Substitutions in an antibody Fv modelled against a plasmid stabilization protein

The target is a plasmid stabilization system protein from Flavobacteriaceae.

Target sequence: MRYKIELSQEAQIELDVNLCFFRAQDLELSKEFLEGFKRCLTFLATNPELFQKRYKEIRIVHFEEFKYSIHYVIHDKSVKILRILHQKQWY

Starting antibody Fv, numbered sequentially along each chain: VH: QVQLQQWGAGLLKPSETLSLTCAVYGGSFSGILWSWIRQPPGKGLEWIGEISASGSTNYNPSLKSRVTMSVDTSKNQFSLKVSSVTAADTAVYFCARKFIITRYMDVWGKGTTVTVSS VL: QSVLTQPPSASGTPGQRVSISCSGSSSNIGSNLVWWYQQLPGTAPKLLIFLDPASPSGVPDRFSGSKSGTSASLAISGLRSEDEADYYCAAWDDSDLAVVFGTGTKVTVL

Modelled complex:
Amino acid sequence: MRYKIELSQEAQIELDVNLCFFRAQDLELSKEFLEGFKRCLTFLATNPELFQKRYKEIRIVHFEEFKYSIHYVIHDKSVKILRILHQKQWY
Amino acid sequence: QVQLQQWGAGLLKPSETLSLTCAVYGGSFSGILWSWIRQPPGKGLEWIGEISASGSTNYNPSLKSRVTMSVDTSKNQFSLKVSSVTAADTAVYFCARKFIITRYMDVWGKGTTVTVSS
Amino acid sequence: QSVLTQPPSASGTPGQRVSISCSGSSSNIGSNLVWWYQQLPGTAPKLLIFLDPASPSGVPDRFSGSKSGTSASLAISGLRSEDEADYYCAAWDDSDLAVVFGTGTKVTVL
Repeated sequence: MRYKIELSQEAQIELDVNLCFFRAQDLELSKEFLEGFKRCLTFLATNPELFQKRYKEIRIVHFEEFKYSIHYVIHDKSVKILRILHQKQWY
Repeated sequence: QVQLQQWGAGLLKPSETLSLTCAVYGGSFSGILWSWIRQPPGKGLEWIGEISASGSTNYNPSLKSRVTMSVDTSKNQFSLKVSSVTAADTAVYFCARKFIITRYMDVWGKGTTVTVSS
Repeated sequence: QSVLTQPPSASGTPGQRVSISCSGSSSNIGSNLVWWYQQLPGTAPKLLIFLDPASPSGVPDRFSGSKSGTSASLAISGLRSEDEADYYCAAWDDSDLAVVFGTGTKVTVL
């Protein structure tokens, strides 16, 4: 029922880099980004299958307040966070 | 995977300077803080301080007057010196990778036992 | 300042749930993330909890952390003999600008 959340090394580094980026603009933005990330993880811990697979086994969930996405996979009772990426402009 | 290997002299006399080195393998040396932690025999963990790849340091206030850290970016190494050691400095010393903003330490060296003789 | 306060010991039988408390202050646990480390005899500490609900790869799901106010707790469900170790909480302290560790709890599996 509740999934274990694991972060890849890439995602751990990306979390810190993005927090650093927002902190340089405004300390409050950095805190909001971290809280937004934690909300996504809490949702994924219970509802990781709600979002469809996009490529192979990779699924994507979006931050509510930021133009960032979490790329993840589901293995057994675990959700592995692979990347934390800016939603790039395709246009 | 990031791996840390550490070394240094294990037996010192009082008043000598403790010197330890930690080498970083399998990951980026920059964008990360590098930390030292110690644990006296049978006691808890004490954070000593941290250093960035640029040489910027932050030391535990309890030890600041005797601690110096340095980096050698060409070798992906960082080092700890503790001056004027006494028996109270006898401990296992660990190096660790520390994140800048979230601040947790996720990868640790295996430890180096340092004994200061009486 | 400071040190985070933990009970010196805790015990349980295989399969039981064991909880370890960690008490701090507004400058550390009250304002910052709480981390939990497992230390098996003769080894370096191993990170168990760094961002609830997340943990590093390879940490069993029976380890969970929580915090409320200036206190935190580590729970070990389904206790196993290999969980016999020392456990430390840790957090950043805004006043000392330093990592502070808990006093440590030795978990014994009966």

All structures and outcomes described here are predictions from a structural model, and none has been verified by measurement.

The first trial makes heavy-chain I32F/light-chain L33D. Under these substitutions, the predicted affinity moves sharply upward. Neither original residue keeps a steady hold on the target. Now heavy-chain Phe32 rests against target Ile13, and light-chain Asp33 forms a salt bridge with target Lys38. Elsewhere, light-chain Ser55 gains a backbone hydrogen bond with target Leu7, while light-chain Pro53 draws away from target Leu41. A ring beside a hydrophobic side chain and an acid beside a lysine are both sensible pairings, but the trial cannot divide the credit. Both substitutions are carried forward as the working design.

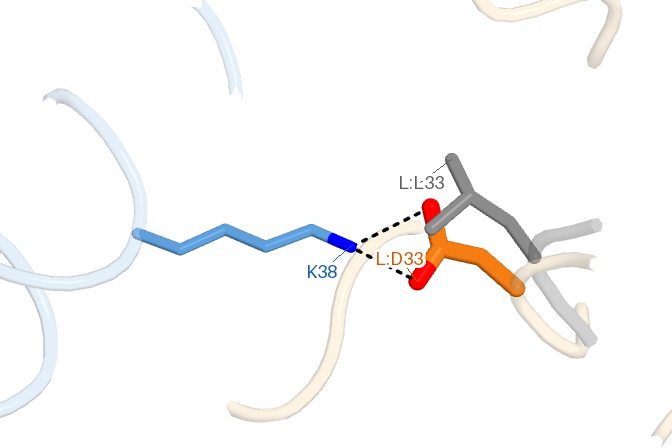
Light-chain L33D is shown beside target Lys38, with the old side chain in gray, the new one in orange and the target residue in blue. Throughout, dashed lines are the polar contacts of just the one model drawn; the text goes by what most predictions agree on, which may be fewer bonds.

The second trial is heavy-chain I100Q, which in this model appears to leave the binder better at binding the target. Isoleucine and glutamine both hydrogen-bond to target Asp16 through the backbone, and heavy-chain Phe32 loses its contact with target Ile13, so the contacts do not explain the gain. Gln100 joins the working design.

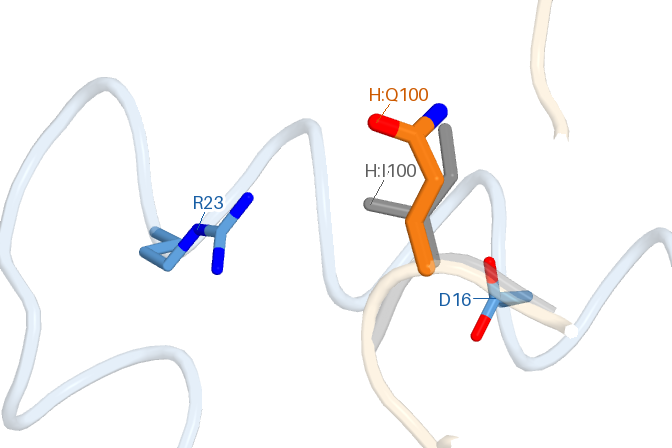
Heavy-chain I100Q is shown with target Asp16 and Arg23.

With heavy-chain F99H/light-chain A54M, the third trial, affinity for the target is expected to decrease greatly. In the working design, heavy-chain Phe99 lies across Gln12, Ile13 and Asp16 of a target helix, and light-chain Ala54 sits against Ile5 of a target strand. The variant cannot be placed reliably on the target, so its contacts are unknown. Histidine is more polar than phenylalanine and methionine much longer than alanine, and either change might be responsible. Neither is kept.

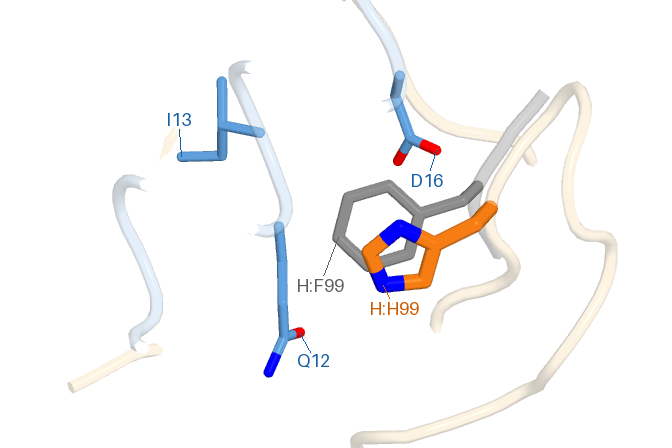
Heavy-chain F99H is shown with target Gln12, Ile13 and Asp16.

Under heavy-chain F99M/Q100I, the fourth trial, the computed affinity moves far downward. Met99 touches target Asp16 but gives up the ring's contacts with target Gln12 and Ile13, while Ile100 retains the backbone bond to Asp16. Undoing the second trial should carry a cost of its own, but the larger drop suggests that methionine adds to it. The working design is unchanged.

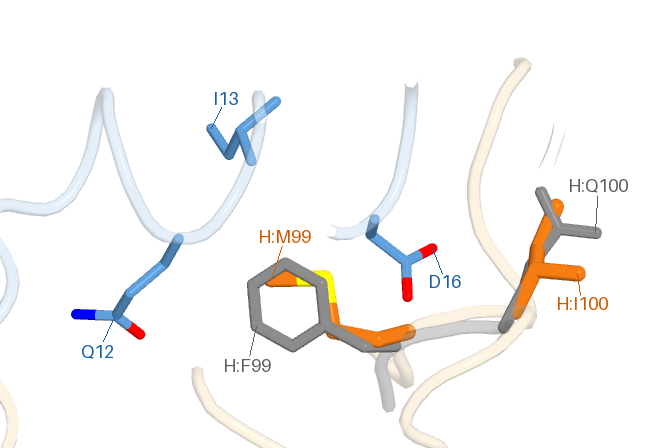
Heavy-chain F99M/Q100I is shown with target Gln12, Ile13 and Asp16.

The fifth trial, light-chain S55G, appears in the model to leave the binder no better or worse at binding. Ser55 hydrogen-bonds to target Lys4 and pairs its backbone with that of target Ile5 and Leu7. Glycine loses the Lys4 bond but preserves the pairing, which suggests that the main chain does the useful work here. The working design retains serine.

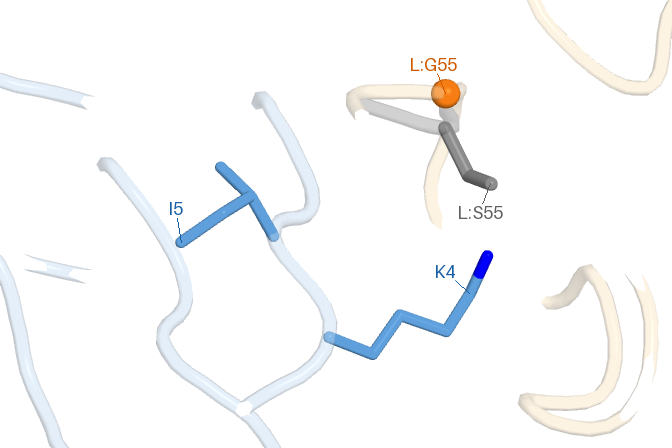
Light-chain S55G is shown with target Lys4 and Ile5.

The sixth trial is heavy-chain I101K/light-chain S55Y, and affinity is predicted to decrease. Heavy-chain Lys101 still lies against target Leu19, Cys20 and Arg23, as isoleucine does, but it brings a positive charge close to that arginine. Light-chain Tyr55 keeps the backbone pairing with target Ile5 and loses the bonds to Leu7 and Lys4. Light-chain Ser57 and Phe63 also lose bonds to this strand. Charge repulsion and a loosened strand pairing are both plausible causes, and the pair is set aside.

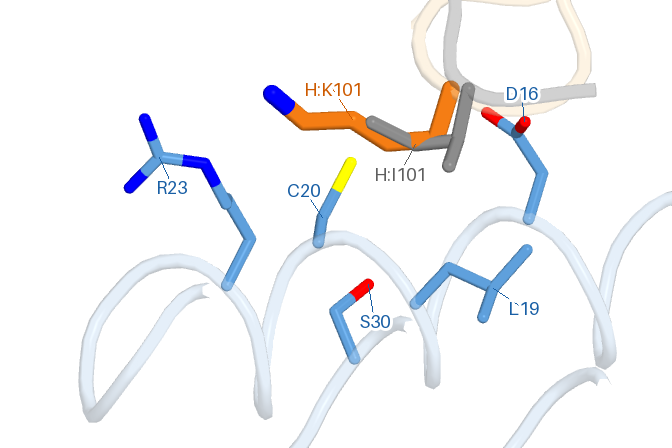
Heavy-chain I101K is shown with target Asp16, Leu19, Cys20 and Arg23.

In the seventh trial, under heavy-chain Q100K/light-chain A54L, the modelled affinity moves steeply downward. No dependable arrangement of the complex emerges, so the fate of the bond from heavy-chain position 100 to target Asp16 is unknown, as is that of the light-chain contact with target Ile5. As in the third trial, a larger residue replaces light-chain Ala54. That hints at limited room, although a heavy-chain substitution could be to blame each time. The working design stands.

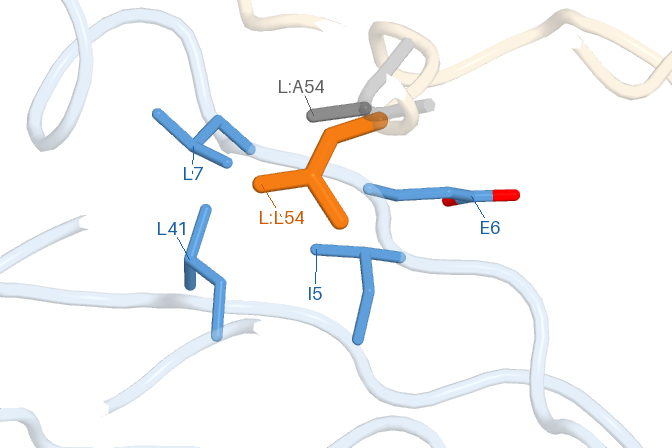
Light-chain A54L is shown with target Ile5, Glu6, Leu7 and Leu41, with the variant laid onto the earlier design's pose.

The eighth trial, heavy-chain D106R/light-chain P53Q, leaves predicted binding about as it was. Heavy-chain position 106 only grazes target Gln9 with either charge, and the arginine also brushes Gln12. Light-chain Gln53, like proline, skims target Arg2, Lys4 and Ile5, adding a faint touch on Thr42. Neither new side chain engages firmly, which may be why so little changes. They are not carried forward.

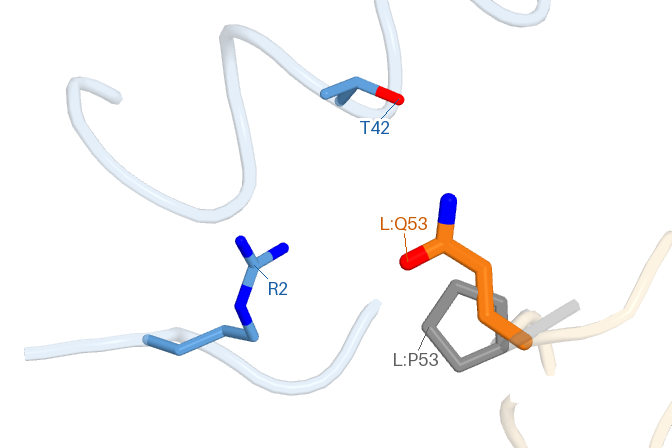
Light-chain P53Q is shown with target Arg2 and Thr42.

In the event of heavy-chain F99G, the ninth trial, affinity is expected to stay roughly put. The ring's contacts with target Gln12, Ile13 and Asp16 vanish, along with the backbone bonds from heavy-chain Gln100 and Ile101 to Asp16. In exchange, heavy-chain Phe32, Gln100 and Ile101 settle against target Asp16, Arg23 and Ser30, respectively. The flexibility of glycine may let the loop find a different, comparable fit. The working design keeps Phe99.

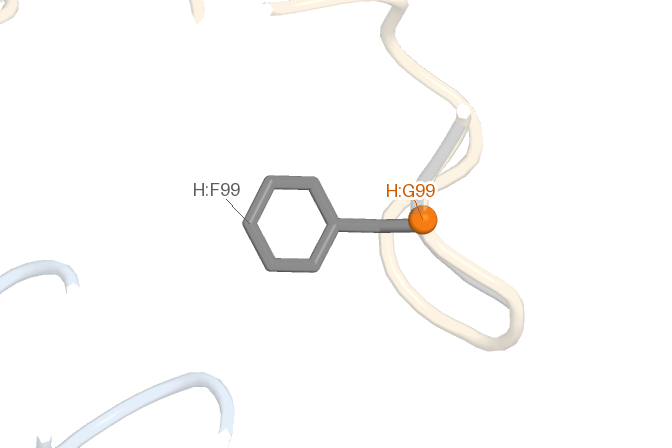
Heavy-chain F99G is shown with the old binder laid onto the new pose.

The tenth trial makes heavy-chain F99I/light-chain S55T, and the predicted affinity falls a long way. The model finds no trustworthy placement to compare with the old contacts of heavy-chain Phe99 on the target helix and light-chain Ser55 on the target strand. Both new residues branch at the beta carbon, which restricts the backbone and might disturb either site. Their effects cannot be separated, and both are dropped.

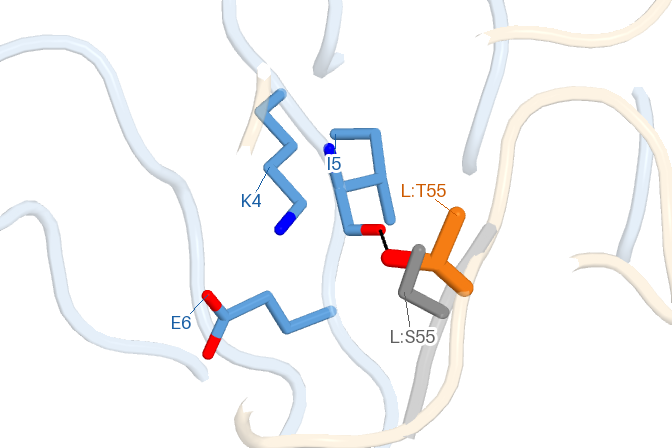
Light-chain S55T is shown with target Lys4, Ile5 and Glu6.

The eleventh trial is light-chain P53F, which in this model appears to leave the binder much better at binding the target. Where proline makes only glancing contact, phenylalanine presses against target Met1, Ile5 and Leu41. Light-chain Asp52 also gains a salt bridge with target Lys38, and heavy-chain Phe32 returns to target Ile13, although light-chain Leu51 eases off target Phe37. The ring probably covers a hydrophobic patch that neither the compact proline nor the polar glutamine can fill. Phe53 enters the working design.

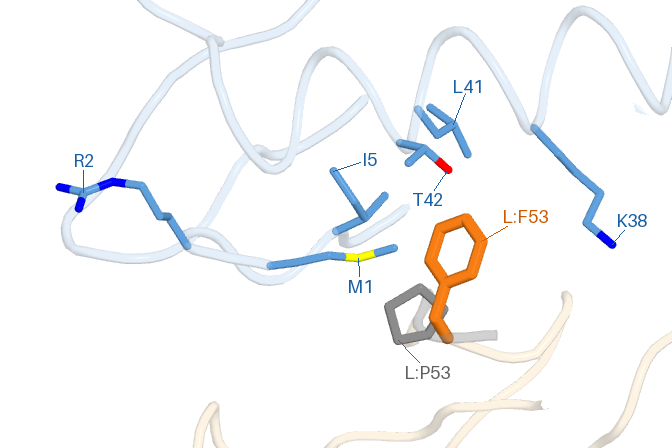
Light-chain P53F is shown with target Met1, Arg2, Ile5, Lys38, Leu41 and Thr42.

Under light-chain L51W, the twelfth trial, the computed affinity moves sharply downward. Leu51 sits loosely near target Leu15, Leu34, Phe37, Lys38 and Leu41, whereas tryptophan meets them all closely and reaches Leu7. However, the salt bridge from light-chain Asp52 to target Lys38 disappears, as do hydrogen bonds from heavy-chain Arg97 to target Gln9 and from light-chain Ser57 to target Glu6. The bulky indole seems to gain its packing at the expense of more valuable polar contacts. Leucine stays.

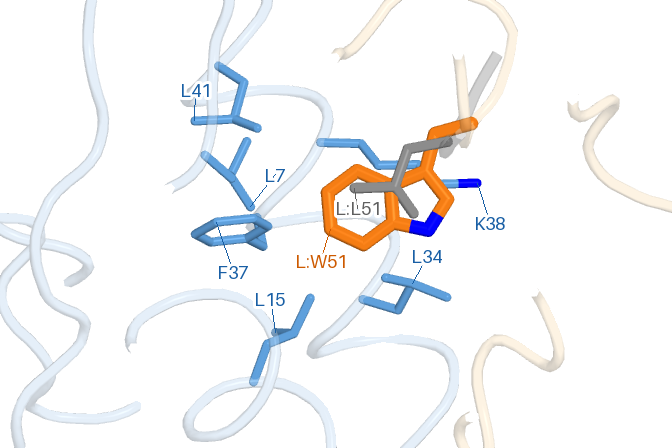
Light-chain L51W is shown with target Leu7, Leu15, Leu34, Phe37, Lys38 and Leu41.

The thirteenth trial, heavy-chain F99Y, leaves modelled binding no better or worse. Tyrosine covers target Gln12, Ile13 and Asp16 as phenylalanine does, and adds a hydrogen bond to target Gln9. Such a bond may do little more than replace those the same groups would make with water. The working design does not change.

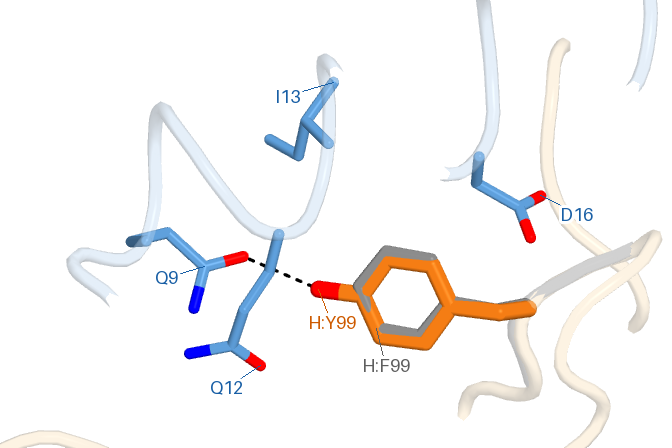
Heavy-chain F99Y is shown with target Gln9, Gln12, Ile13 and Asp16.

With heavy-chain I101W, the fourteenth trial, the predicted affinity stays about level. Tryptophan reproduces isoleucine's backbone bond to target Asp16 and its contacts with Asp16, Leu19, Cys20 and Arg23. Elsewhere, light-chain Asp33 comes near the similarly charged target Glu35. The site apparently has room for a large ring but offers no net reward for it, and Ile101 remains.

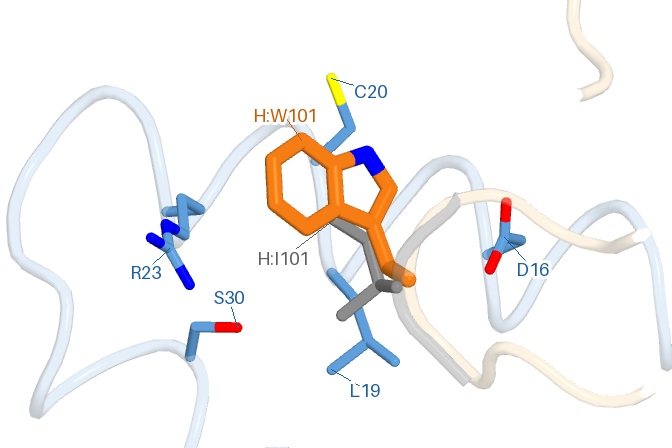
Heavy-chain I101W is shown with target Asp16, Leu19, Cys20 and Arg23.

Under heavy-chain Q100I/I101A, the fifteenth trial, the computed affinity hardly moves. Both positions keep their backbone bonds to target Asp16. Of the old packing at position 101, alanine retains only target Leu19, but Ile100 now takes over target Cys20. This may explain why isoleucine at position 100, which trails glutamine in the second trial, carries no evident cost beside a smaller neighbor. The pair is not adopted.

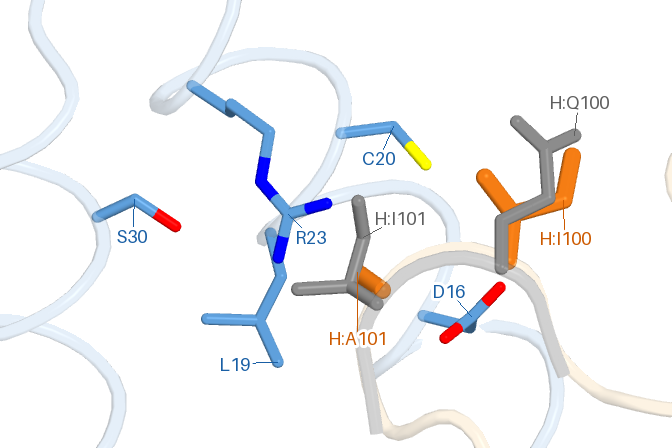
Heavy-chain Q100I/I101A is shown with target Asp16, Leu19, Cys20 and Arg23.

The sixteenth trial, heavy-chain F99S, appears in the model to leave the binder worse at binding. Serine trades the ring's packing for a hydrogen bond to target Asp16, and heavy-chain Phe32, Arg97 and Gln100 lose their respective contacts with target Ile13, Gln9 and Asp16. Since glycine is tolerated here, albeit in an earlier working design, loss of the ring is an incomplete explanation. Serine perhaps cannot support the compensating fit that glycine allows. Phe99 is kept.

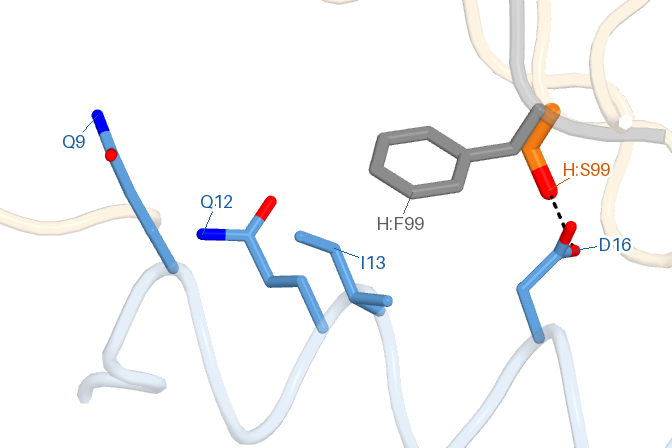
Heavy-chain F99S is shown with target Gln9, Gln12, Ile13 and Asp16.

In the event of heavy-chain F99I/light-chain D33Y, the seventeenth trial, affinity is expected to decrease greatly. Heavy-chain Ile99 scarcely reaches target Asp16, and the same neighboring heavy-chain contacts are lost as with serine. Light-chain Tyr33 lies against target Leu34 and Lys38 but cannot replace the aspartate's salt bridge. Either loss could account for the result, and neither substitution is retained.

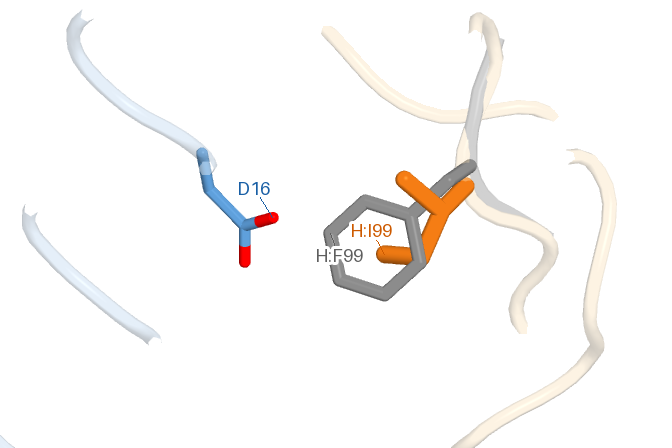
Heavy-chain F99I is shown with target Asp16, with the old binder laid onto the new pose.

The best design overall is the working design from the eleventh trial, carrying heavy-chain I32F/I100Q and light-chain L33D/P53F. It is predicted to bind far better than the starting design, and its interface is modelled with confidence.

Its sequence: VH: QVQLQQWGAGLLKPSETLSLTCAVYGGSFSGFLWSWIRQPPGKGLEWIGEISASGSTNYNPSLKSRVTMSVDTSKNQFSLKVSSVTAADTAVYFCARKFQITRYMDVWGKGTTVTVSS VL: QSVLTQPPSASGTPGQRVSISCSGSSSNIGSNDVWWYQQLPGTAPKLLIFLDFASPSGVPDRFSGSKSGTSASLAISGLRSEDEADYYCAAWDDSDLAVVFGTGTKVTVL

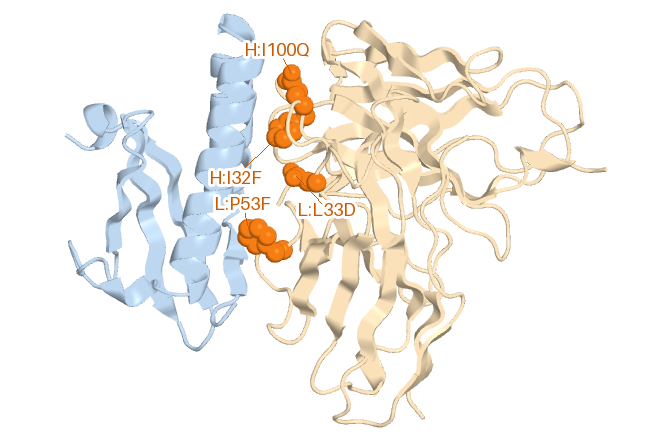
The whole final complex is shown with the target in pale blue, the binder in pale orange and the side chains that differ from the start as orange spheres.

The predictions favor a binder that holds the target helix around Asp16 with its third heavy-chain loop. Heavy-chain residues 100 to 102 bond to that aspartate through their backbones, while heavy-chain Arg97 and Tyr104 bond to target Gln9 and Gln12. Heavy-chain position 99 is well served by phenylalanine or tyrosine, with glycine tolerated through a different fit. In the same loop, glutamine is preferred to isoleucine at 100 when Ile101 is present, and position 101 accepts nonpolar side chains of quite different sizes.

On the light chain, the clearest predicted gain comes from a hydrophobic ring at position 53, against target Met1, Ile5 and Leu41. The favored design also pairs the backbone of a small light-chain residue 55 with the target strand and offers acidic light-chain residues 33 and 52 to target Lys38. The benefit of light-chain Asp33 is seen only together with heavy-chain Phe32, which covers target Ile13.

The predictions argue directly against tryptophan at light-chain 51 and serine at heavy-chain 99. With less certainty, because the evidence comes from paired substitutions, they discourage histidine, methionine or isoleucine at heavy-chain 99, lysine at heavy-chain 100 or 101, larger residues at light-chain 54 and 55, and exchanging the acid at light-chain 33 for tyrosine.